A nanobody against a Streptomyces PASTA domain-containing protein

The surface this nanobody is meant to cover consists of a short helix, the loop leaving it, and a proline-rich stretch of strand and loop near the target's C-terminus. The target is a PASTA domain-containing protein from Streptomyces, or possibly one domain of it. All the structures and binding outcomes here are computed, and none is measured.

Target sequence: MSDSHFTTTVPAPPDSDPFWGSPPHGQVKEWLQGNGIDLRIPRRDITVTGPPGDRTIQYTGFVLAADGHIQSDASGEPLTEKRAAPCLVEPPAAVTKEAA

Starting nanobody: QVQLQESGGGLVQPGGSLRLSCAASGLSSTYYFMSWYRQAPGKERELVATTGYSNTVTQYADSVKGRFTISRDNAKNTVSLQMNSLKPEDTAVYYCNLRARVGGRVYNYWGQGTQVTVSS

Predicted structure:
Amino acid sequence: MSDSHFTTTVPAPPDSDPFWGSPPHGQVKEWLQGNGIDLRIPRRDITVTGPPGDRTIQYTGFVLAADGHIQSDASGEPLTEKRAAPCLVEPPAAVTKEAA
Amino acid sequence: QVQLQESGGGLVQPGGSLRLSCAASGLSSTYYFMSWYRQAPGKERELVATTGYSNTVTQYADSVKGRFTISRDNAKNTVSLQMNSLKPEDTAVYYCNLRARVGGRVYNYWGQGTQVTVSS
Repeated sequence: MSDSHFTTTVPAPPDSDPFWGSPPHGQVKEWLQGNGIDLRIPRRDITVTGPPGDRTIQYTGFVLAADGHIQSDASGEPLTEKRAAPCLVEPPAAVTKEAA
Repeated sequence: QVQLQESGGGLVQPGGSLRLSCAASGLSSTYYFMSWYRQAPGKERELVATTGYSNTVTQYADSVKGRFTISRDNAKNTVSLQMNSLKPEDTAVYYCNLRARVGGRVYNYWGQGTQVTVSS
């Protein structure tokens, strides 16, 4: 498979999984924060696309009110929107590649 | 406002070692990437290594893996590159780089560079 375009996902194992609080988990958090992504996000929607040196992080973010609380839609579910950020450095190994 | 100053370059024989250092000033955030790049005459600037705050986001160019080590000392606001088993093809100007995205804005700062020459 070509590495010029690929999709990767942030791991989202069950709450009891030792991934949470592990060094790989810390790598993902720092990578997101350095790219300007608020850690209050649905992690399973994070993908990285594009060629080396020109990648984009695509994710779903929560819509926040001015006081920082997560807004709700008409049904009472968290309000979300699709977002993109430039990928400043390659994602860490804990971010799983999918076949192109 | 952010300033990066490299040091530690010089002339060394093949097989020798050097340690580059980059001092950062004007920083207020802990969530940024620091990298070393290099550029040899007539070549494009290439990434050598990258690290994040906790040294947990580490990336190396294939040509330097096993020979170079990037590390970061947050108490001193420095990033270092330990270069062992140096080869003539490592000859280049080495640049320190800081990248972050804060409040939707991308910050990308470069140092002035430090020359590394590997020659008999």

Numbering is sequential along each chain, without an antibody scheme. Each round mutates the working design, the best so far, and is compared with it. At the outset, the nanobody has no reliably predicted position on the target.

1. We begin with glutamate in place of Phe33, in the binder's CDR1, where no contacts can yet be assigned. For this mutation, predicted binding is lower. Trading a ring for a charge still leaves the binder unplaced, so there is no interface to interpret.

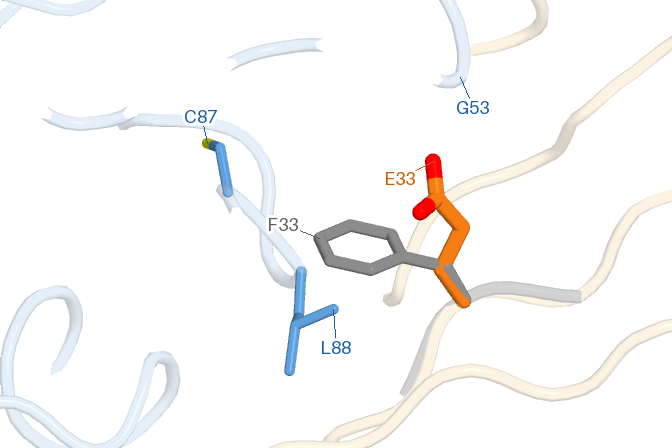
Glutamate in place of Phe33, overlaid near target Gly53, Cys87 and Leu88, with the old side chain gray, the new one orange and the target's residues blue. The close-ups each come from a single predicted structure, whose polar contacts are dashed; the text goes by what most predictions agree on, which may be fewer bonds.

2. Consider asparagine in place of Gln59, a CDR2 residue with no known partner so far. It tends to worsen modelled binding. The same amide on a shorter stalk yields no dependable pose, and the cause is unclear.

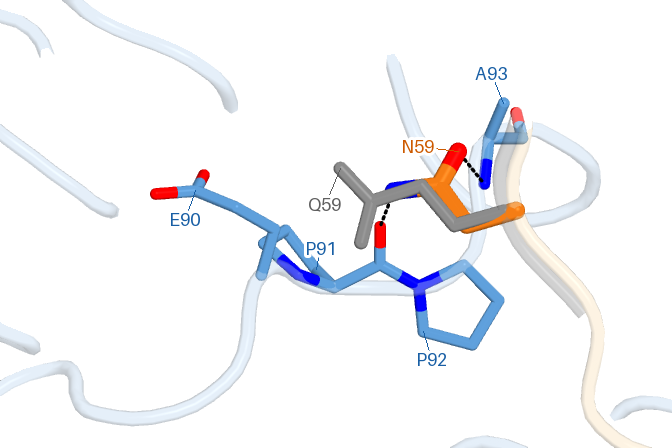
Asparagine in place of Gln59, overlaid near target Glu90, Pro91, Pro92 and Ala93.

3. With serine in place of Phe33, still without assigned contacts, the binder is predicted to hold the target less firmly. Its position remains uncertain. Both replacements here remove a large hydrophobic face, which may be what they cost.

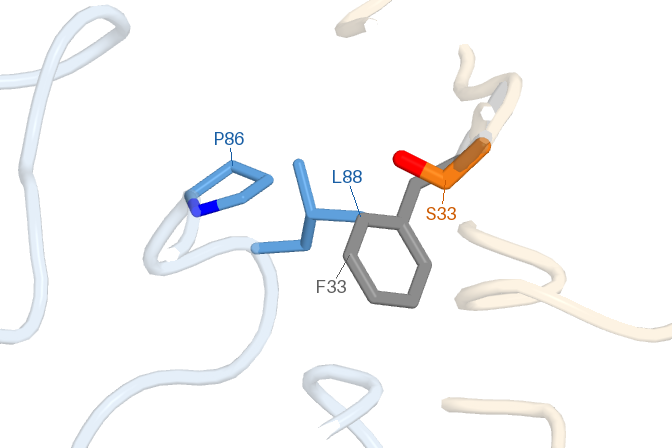
Serine in place of Phe33, overlaid near target Pro86 and Leu88.

4. Next come tryptophan in place of Ala100 and isoleucine in place of Arg101, CDR3 neighbours whose partners are unknown. This binder is expected to bind more weakly than the working design. The greasier loop finds no clear site, and neither mutation can be singled out.

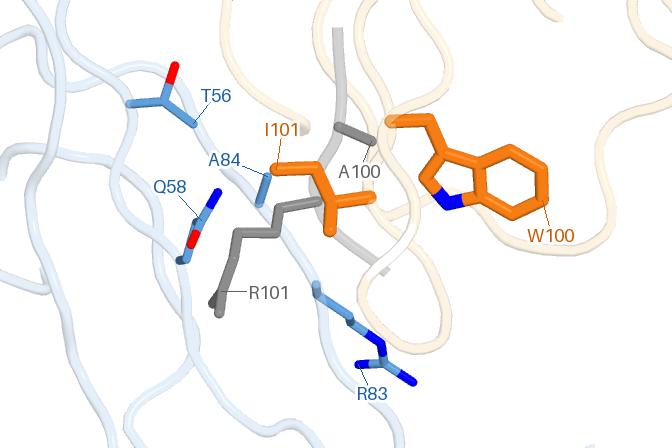
Tryptophan in place of Ala100 and isoleucine in place of Arg101, overlaid near target Thr56, Gln58, Arg83 and Ala84.

5. Now tyrosine goes in place of Arg101 alone, again with no contacts to guide us. In terms of predicted binding, this is a step backward. Losing the long, charged side chain may matter, but the pose is too uncertain to show how.

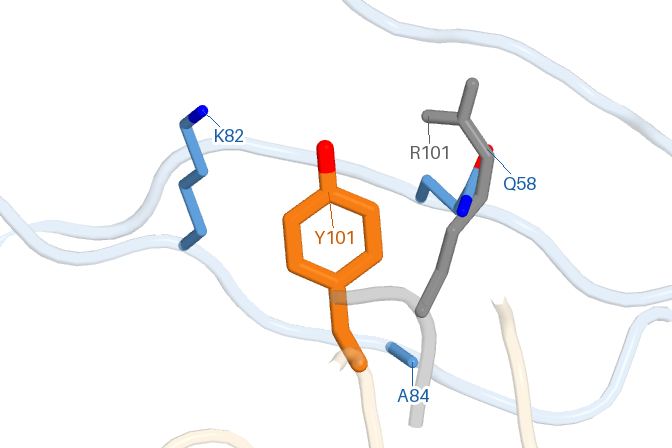
Tyrosine in place of Arg101, overlaid near target Gln58, Lys82 and Ala84.

6. We try isoleucine in place of Thr56, a CDR2 residue with no established contacts. The effect on predicted binding is positive, and this becomes the working design. The binder now docks convincingly: Ile56 lies against Gln27 and Glu30 of the target helix, and its backbone hydrogen bonds to Glu30. Isoleucine keeps threonine's branching but swaps the hydroxyl for hydrocarbon, which plausibly suits the methylene stems of these polar target residues.

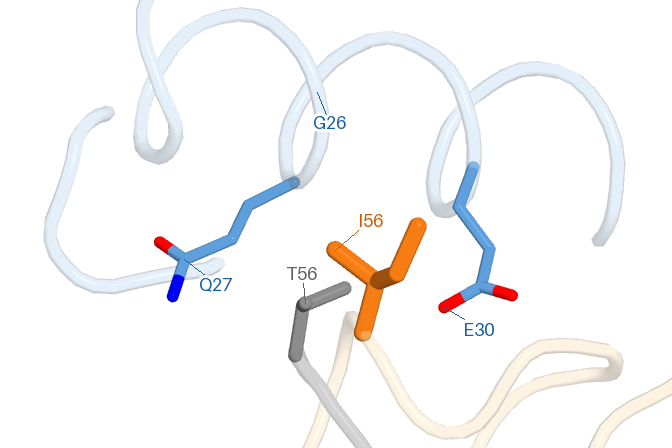
Isoleucine in place of Thr56, with target Gly26, Gln27 and Glu30.

7. This round puts tyrosine in place of Ala100, which only grazes target Leu88. For this mutation, computed binding is higher, and we carry it forward. Tyr100 itself just brushes target Gly34 and Leu88. Over in CDR2, the binder's Tyr53 gives up a backbone hydrogen bond to target Glu30, but now packs against Glu30 and Gln33 and hydrogen bonds to the latter. The benefit may therefore be indirect, through a shift in how the binder sits.

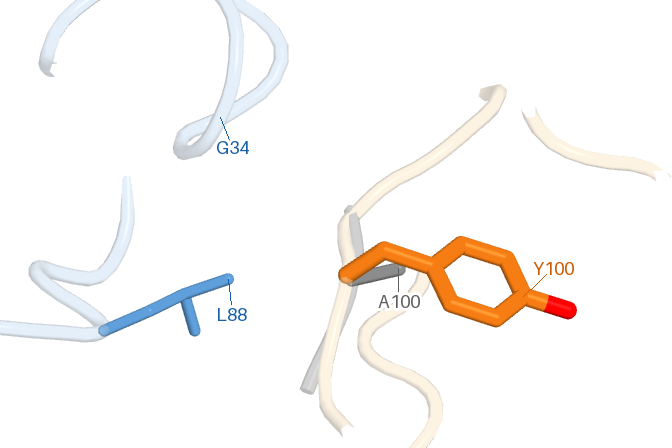
Tyrosine in place of Ala100, with target Gly34 and Leu88.

8. Consider tyrosine in place of Phe33, whose ring now nestles among target Trp31, Gly34, Asn35, Leu88 and Val89. This greatly worsens predicted binding, and the pose is no longer reliable. Only a hydroxyl has been added, so I infer a snug, largely nonpolar pocket with no room or partner for it.

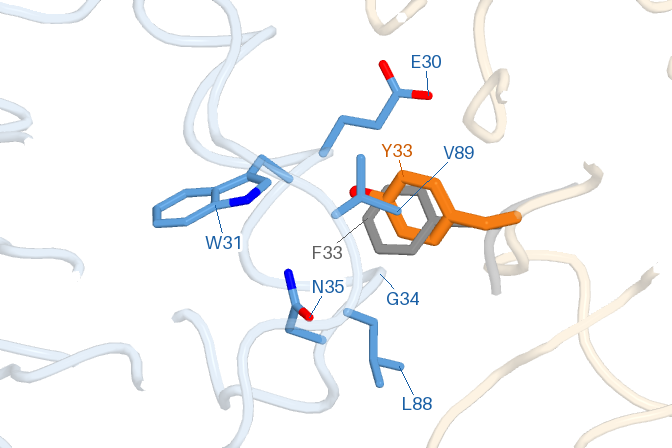
Tyrosine in place of Phe33, with target Trp31, Gly34, Asn35, Leu88 and Val89.

9. The binder's Tyr31, in CDR1, rests on target Gln33 and hydrogen bonds to it. With glutamate in place of Tyr31, the binder is modelled as holding the target far less firmly, with no trustworthy placement. Glutamate can accept a hydrogen bond, but it probably cannot replace the ring's broad packing surface.

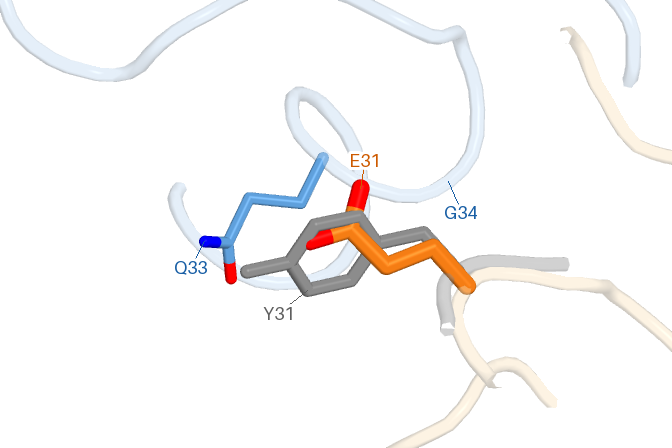
Glutamate in place of Tyr31, overlaid near target Gln33 and Gly34.

10. We revisit serine in place of Phe33, now that the ring sits between the target helix and the Leu88–Val89 segment. This binder is predicted to bind far more weakly than the working design, and it loses its defined pose. Serine would leave the pocket mostly empty. Taken with glutamate and tyrosine, this suggests that both size and nonpolar character matter.

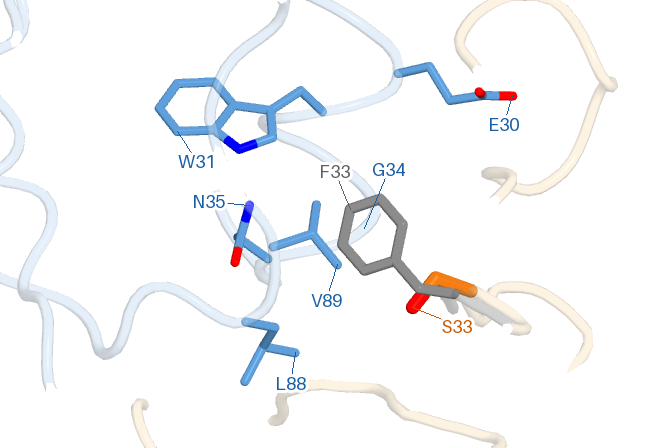
Serine in place of Phe33, overlaid near target Trp31, Gly34, Asn35, Leu88 and Val89.

11. Two CDR2 mutations come together: tyrosine in place of Thr50 and lysine in place of Val57. Thr50 contacts target Val89, while Val57 packs against Gln27, Glu30 and Trp31 and hydrogen bonds to Glu30 through its backbone. In terms of predicted binding, the pair is a large step backward, leaving no credible pose. The ring might crowd Val89, or the charge might sit badly beside Trp31; this round cannot separate them.

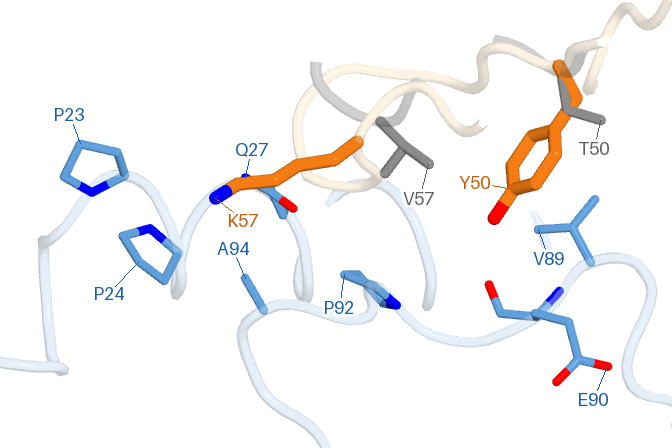
Tyrosine in place of Thr50 and lysine in place of Val57, overlaid near target Gln27, Val89, Glu90 and Pro92.

12. Next is asparagine in place of Gly52, a CDR2 residue in faint contact with target Glu30. The effect on computed binding is strongly negative, and the docking becomes uncertain. A side chain here may keep the loop from approaching the helix, or disturb a backbone shape that needs glycine.

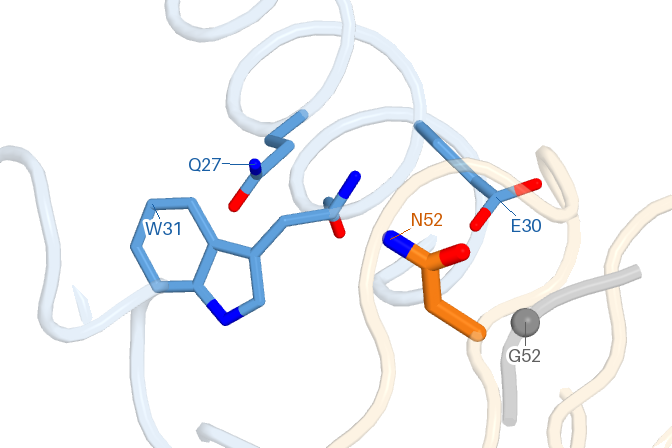
Asparagine in place of Gly52, overlaid near target Gln27, Glu30 and Trp31.

13. We try glycine in place of Tyr31, the binder residue that packs and hydrogen bonds with target Gln33. For this mutation, predicted binding is much lower, and no settled pose remains. Glycine adds neither charge nor bulk, so loss of the tyrosine itself is the simplest explanation for both results at this position.

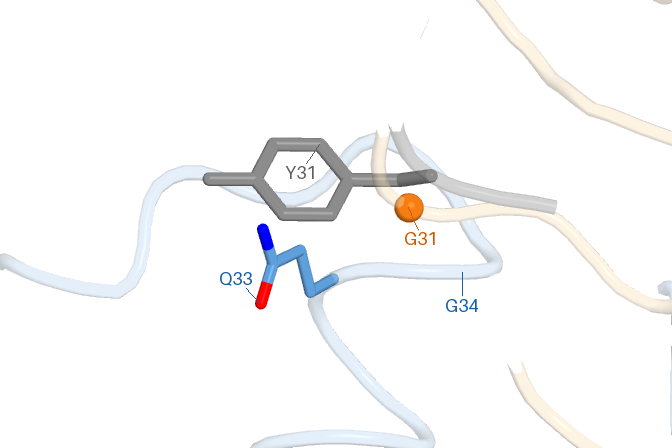
Glycine in place of Tyr31, with target Gln33 and Gly34.

14. Consider threonine in place of Val57, which leans on target Gln27, Glu30 and Trp31. Modelled binding worsens sharply. Thr57 keeps its packing and backbone bond with Glu30, and even adds a hydrogen bond there, but loses Gln27 and Trp31. The backbones of the binder's Asn55 and Ile56 release Glu30, that of Ile56 bonds to Gln27 instead, and Tyr53 stops packing on target Gln33. Since threonine and valine are nearly the same shape, the likely fault is a hydroxyl where Trp31 favors a nonpolar surface.

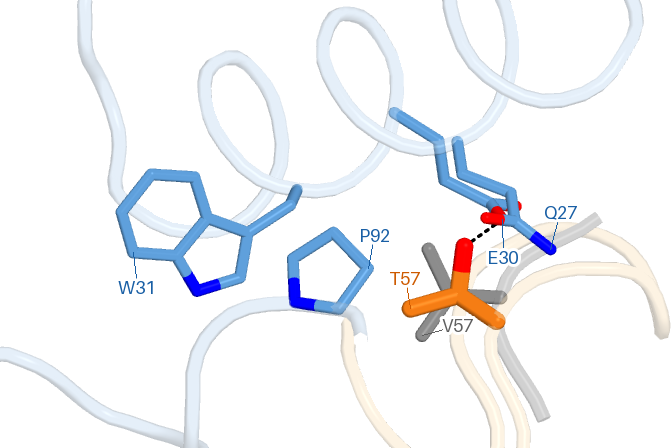
Threonine in place of Val57, with target Gln27, Glu30, Trp31 and Pro92.

15. This round combines serine in place of Tyr53 with tyrosine in place of Val57. Tyr53 packs on target Glu30 and Gln33 and hydrogen bonds to Gln33, while Val57 covers Gln27, Glu30 and Trp31. With both mutations, the binder is predicted to hold the target more firmly, and this becomes the working design. Ser53 only skims Glu30. Tyr57 leaves Gln27, but keeps Trp31 and its packing and backbone bond with Glu30, reaches Val89 and Pro92, and hydrogen bonds to the backbone of target Glu90. That backbone loses its bond from the binder's Gln59, and Ser54 and Asn55 each lose one to Glu30. A ring bridging the helix and the proline-rich loop is an attractive explanation, although neither mutation is tested alone.

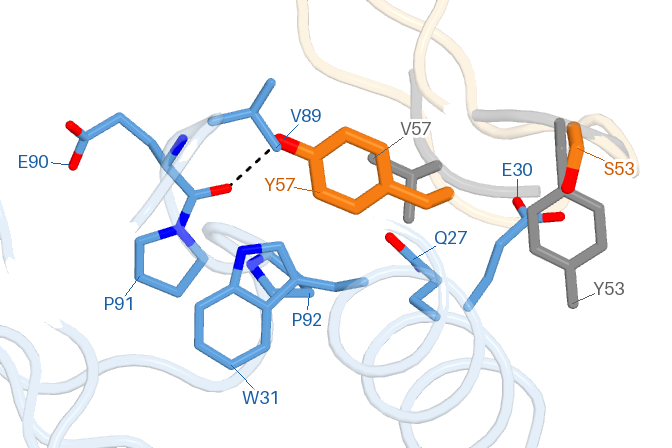
Serine in place of Tyr53 and tyrosine in place of Val57, with target Glu30, Trp31, Val89, Glu90 and Pro92.

16. Now comes glycine in place of Asn55, a CDR2 residue at the fringe of target Glu30. This binder is expected to bind about as strongly as the working design, so the mutation is not kept. Gly55 is just as peripheral. The binder's Ser54 and the backbone of Ser53 gain hydrogen bonds to Glu30, while Ile56 stops packing against it, and these changes may roughly cancel.

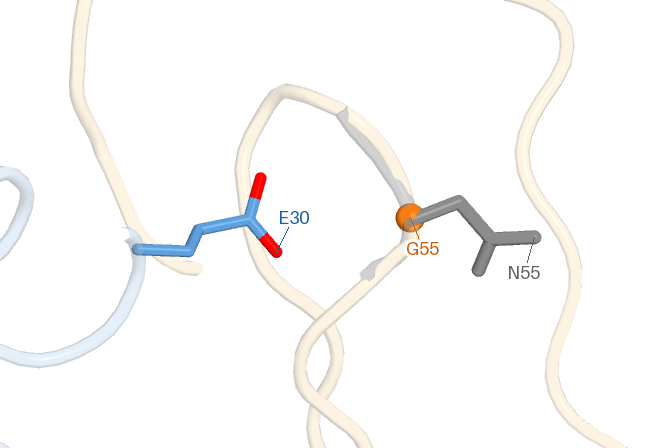
Glycine in place of Asn55, with target Glu30.

17. We pair glycine in place of the peripheral Asn55 with alanine in place of Arg101. The arginine lies along target Asn35, Ala85 and Pro86 and hydrogen bonds to the Asn35 backbone. In terms of predicted binding, this is a step backward. Ala101 still touches Asn35 and forms a backbone-to-backbone bond with target Gly34, but loses Ala85, Pro86 and the bond to Asn35. Ser54 again gains a bond to Glu30, and Ile56 loses its packing there. Because Gly55 alone is about neutral, the loss probably comes from removing arginine's reach and hydrogen-bonding tip.

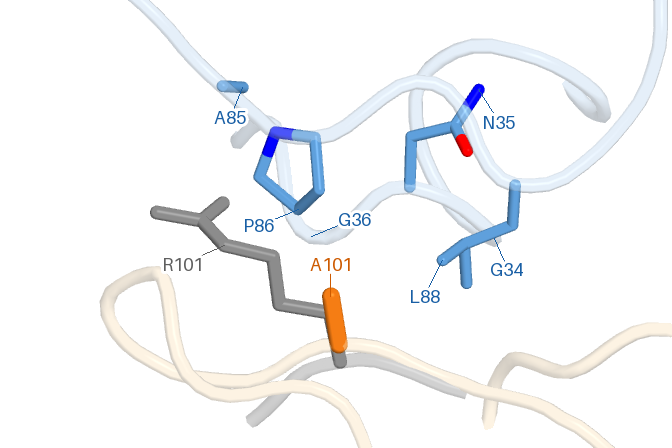
Alanine in place of Arg101, with target Gly34, Asn35, Ala85 and Pro86.

18. Here we put phenylalanine in place of Gly52 and aspartate in place of Ser54. Gly52 lightly touches target Glu30, and the Ser54 backbone hydrogen bonds to it. The effect on predicted binding is strongly negative, and the binder can no longer be placed with confidence. Crowding at position 52 would fit the asparagine result, but aspartate could also repel Glu30, so the blame stays unassigned.

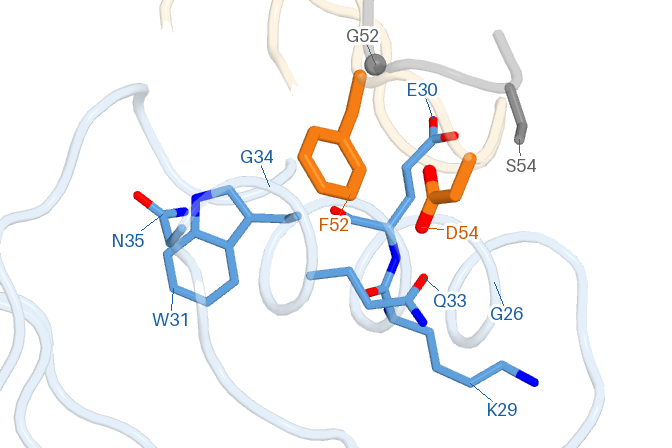
Phenylalanine in place of Gly52 and aspartate in place of Ser54, overlaid near target Glu30, Trp31, Gln33 and Gly34.

The best design overall comes from round 15 and carries Ser53, Ile56, Tyr57 and Tyr100. It is predicted to bind far better than the starting nanobody, with a confidently modelled interface.

Final nanobody: QVQLQESGGGLVQPGGSLRLSCAASGLSSTYYFMSWYRQAPGKERELVATTGSSNIYTQYADSVKGRFTISRDNAKNTVSLQMNSLKPEDTAVYYCNLRYRVGGRVYNYWGQGTQVTVSS

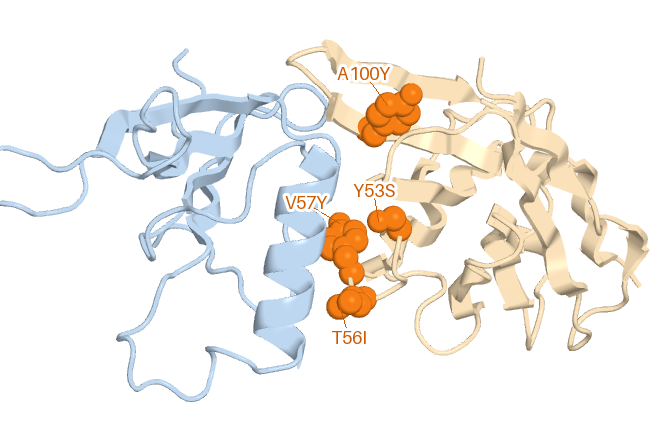
The whole final complex, with the target pale blue, the binder pale orange and the side chains that differ from the start as orange spheres.

For this target, the predictions favor a binder that spans the helix and the segment from Ala85 to Pro92. In CDR1, they favor phenylalanine at 33, set among target Trp31, Leu88 and Val89, and tyrosine at 31 against Gln33. In CDR2, they favor hydrophobic packing from Ile56 and, alongside Ser53, an aromatic Tyr57 that reaches both surfaces. The backbones of binder residues 54, 56 and 57 hydrogen bond to target Glu30, while Thr50 touches Val89 and Gln59 bonds to the Pro91 backbone.

In CDR3, the models prefer the long Arg101 across target Asn35, Ala85 and Pro86, and tyrosine over alanine at 100 despite its light contact. Arg99 bonds to the target's Leu88 backbone and Val106 packs on Pro86 and Leu88, though neither is tested by mutation. Binder position 55 accepts glycine as readily as asparagine. The predictions argue against polar groups at 33, losing the ring at 31, a small polar residue at 57, shortening Arg101, and adding a side chain at Gly52.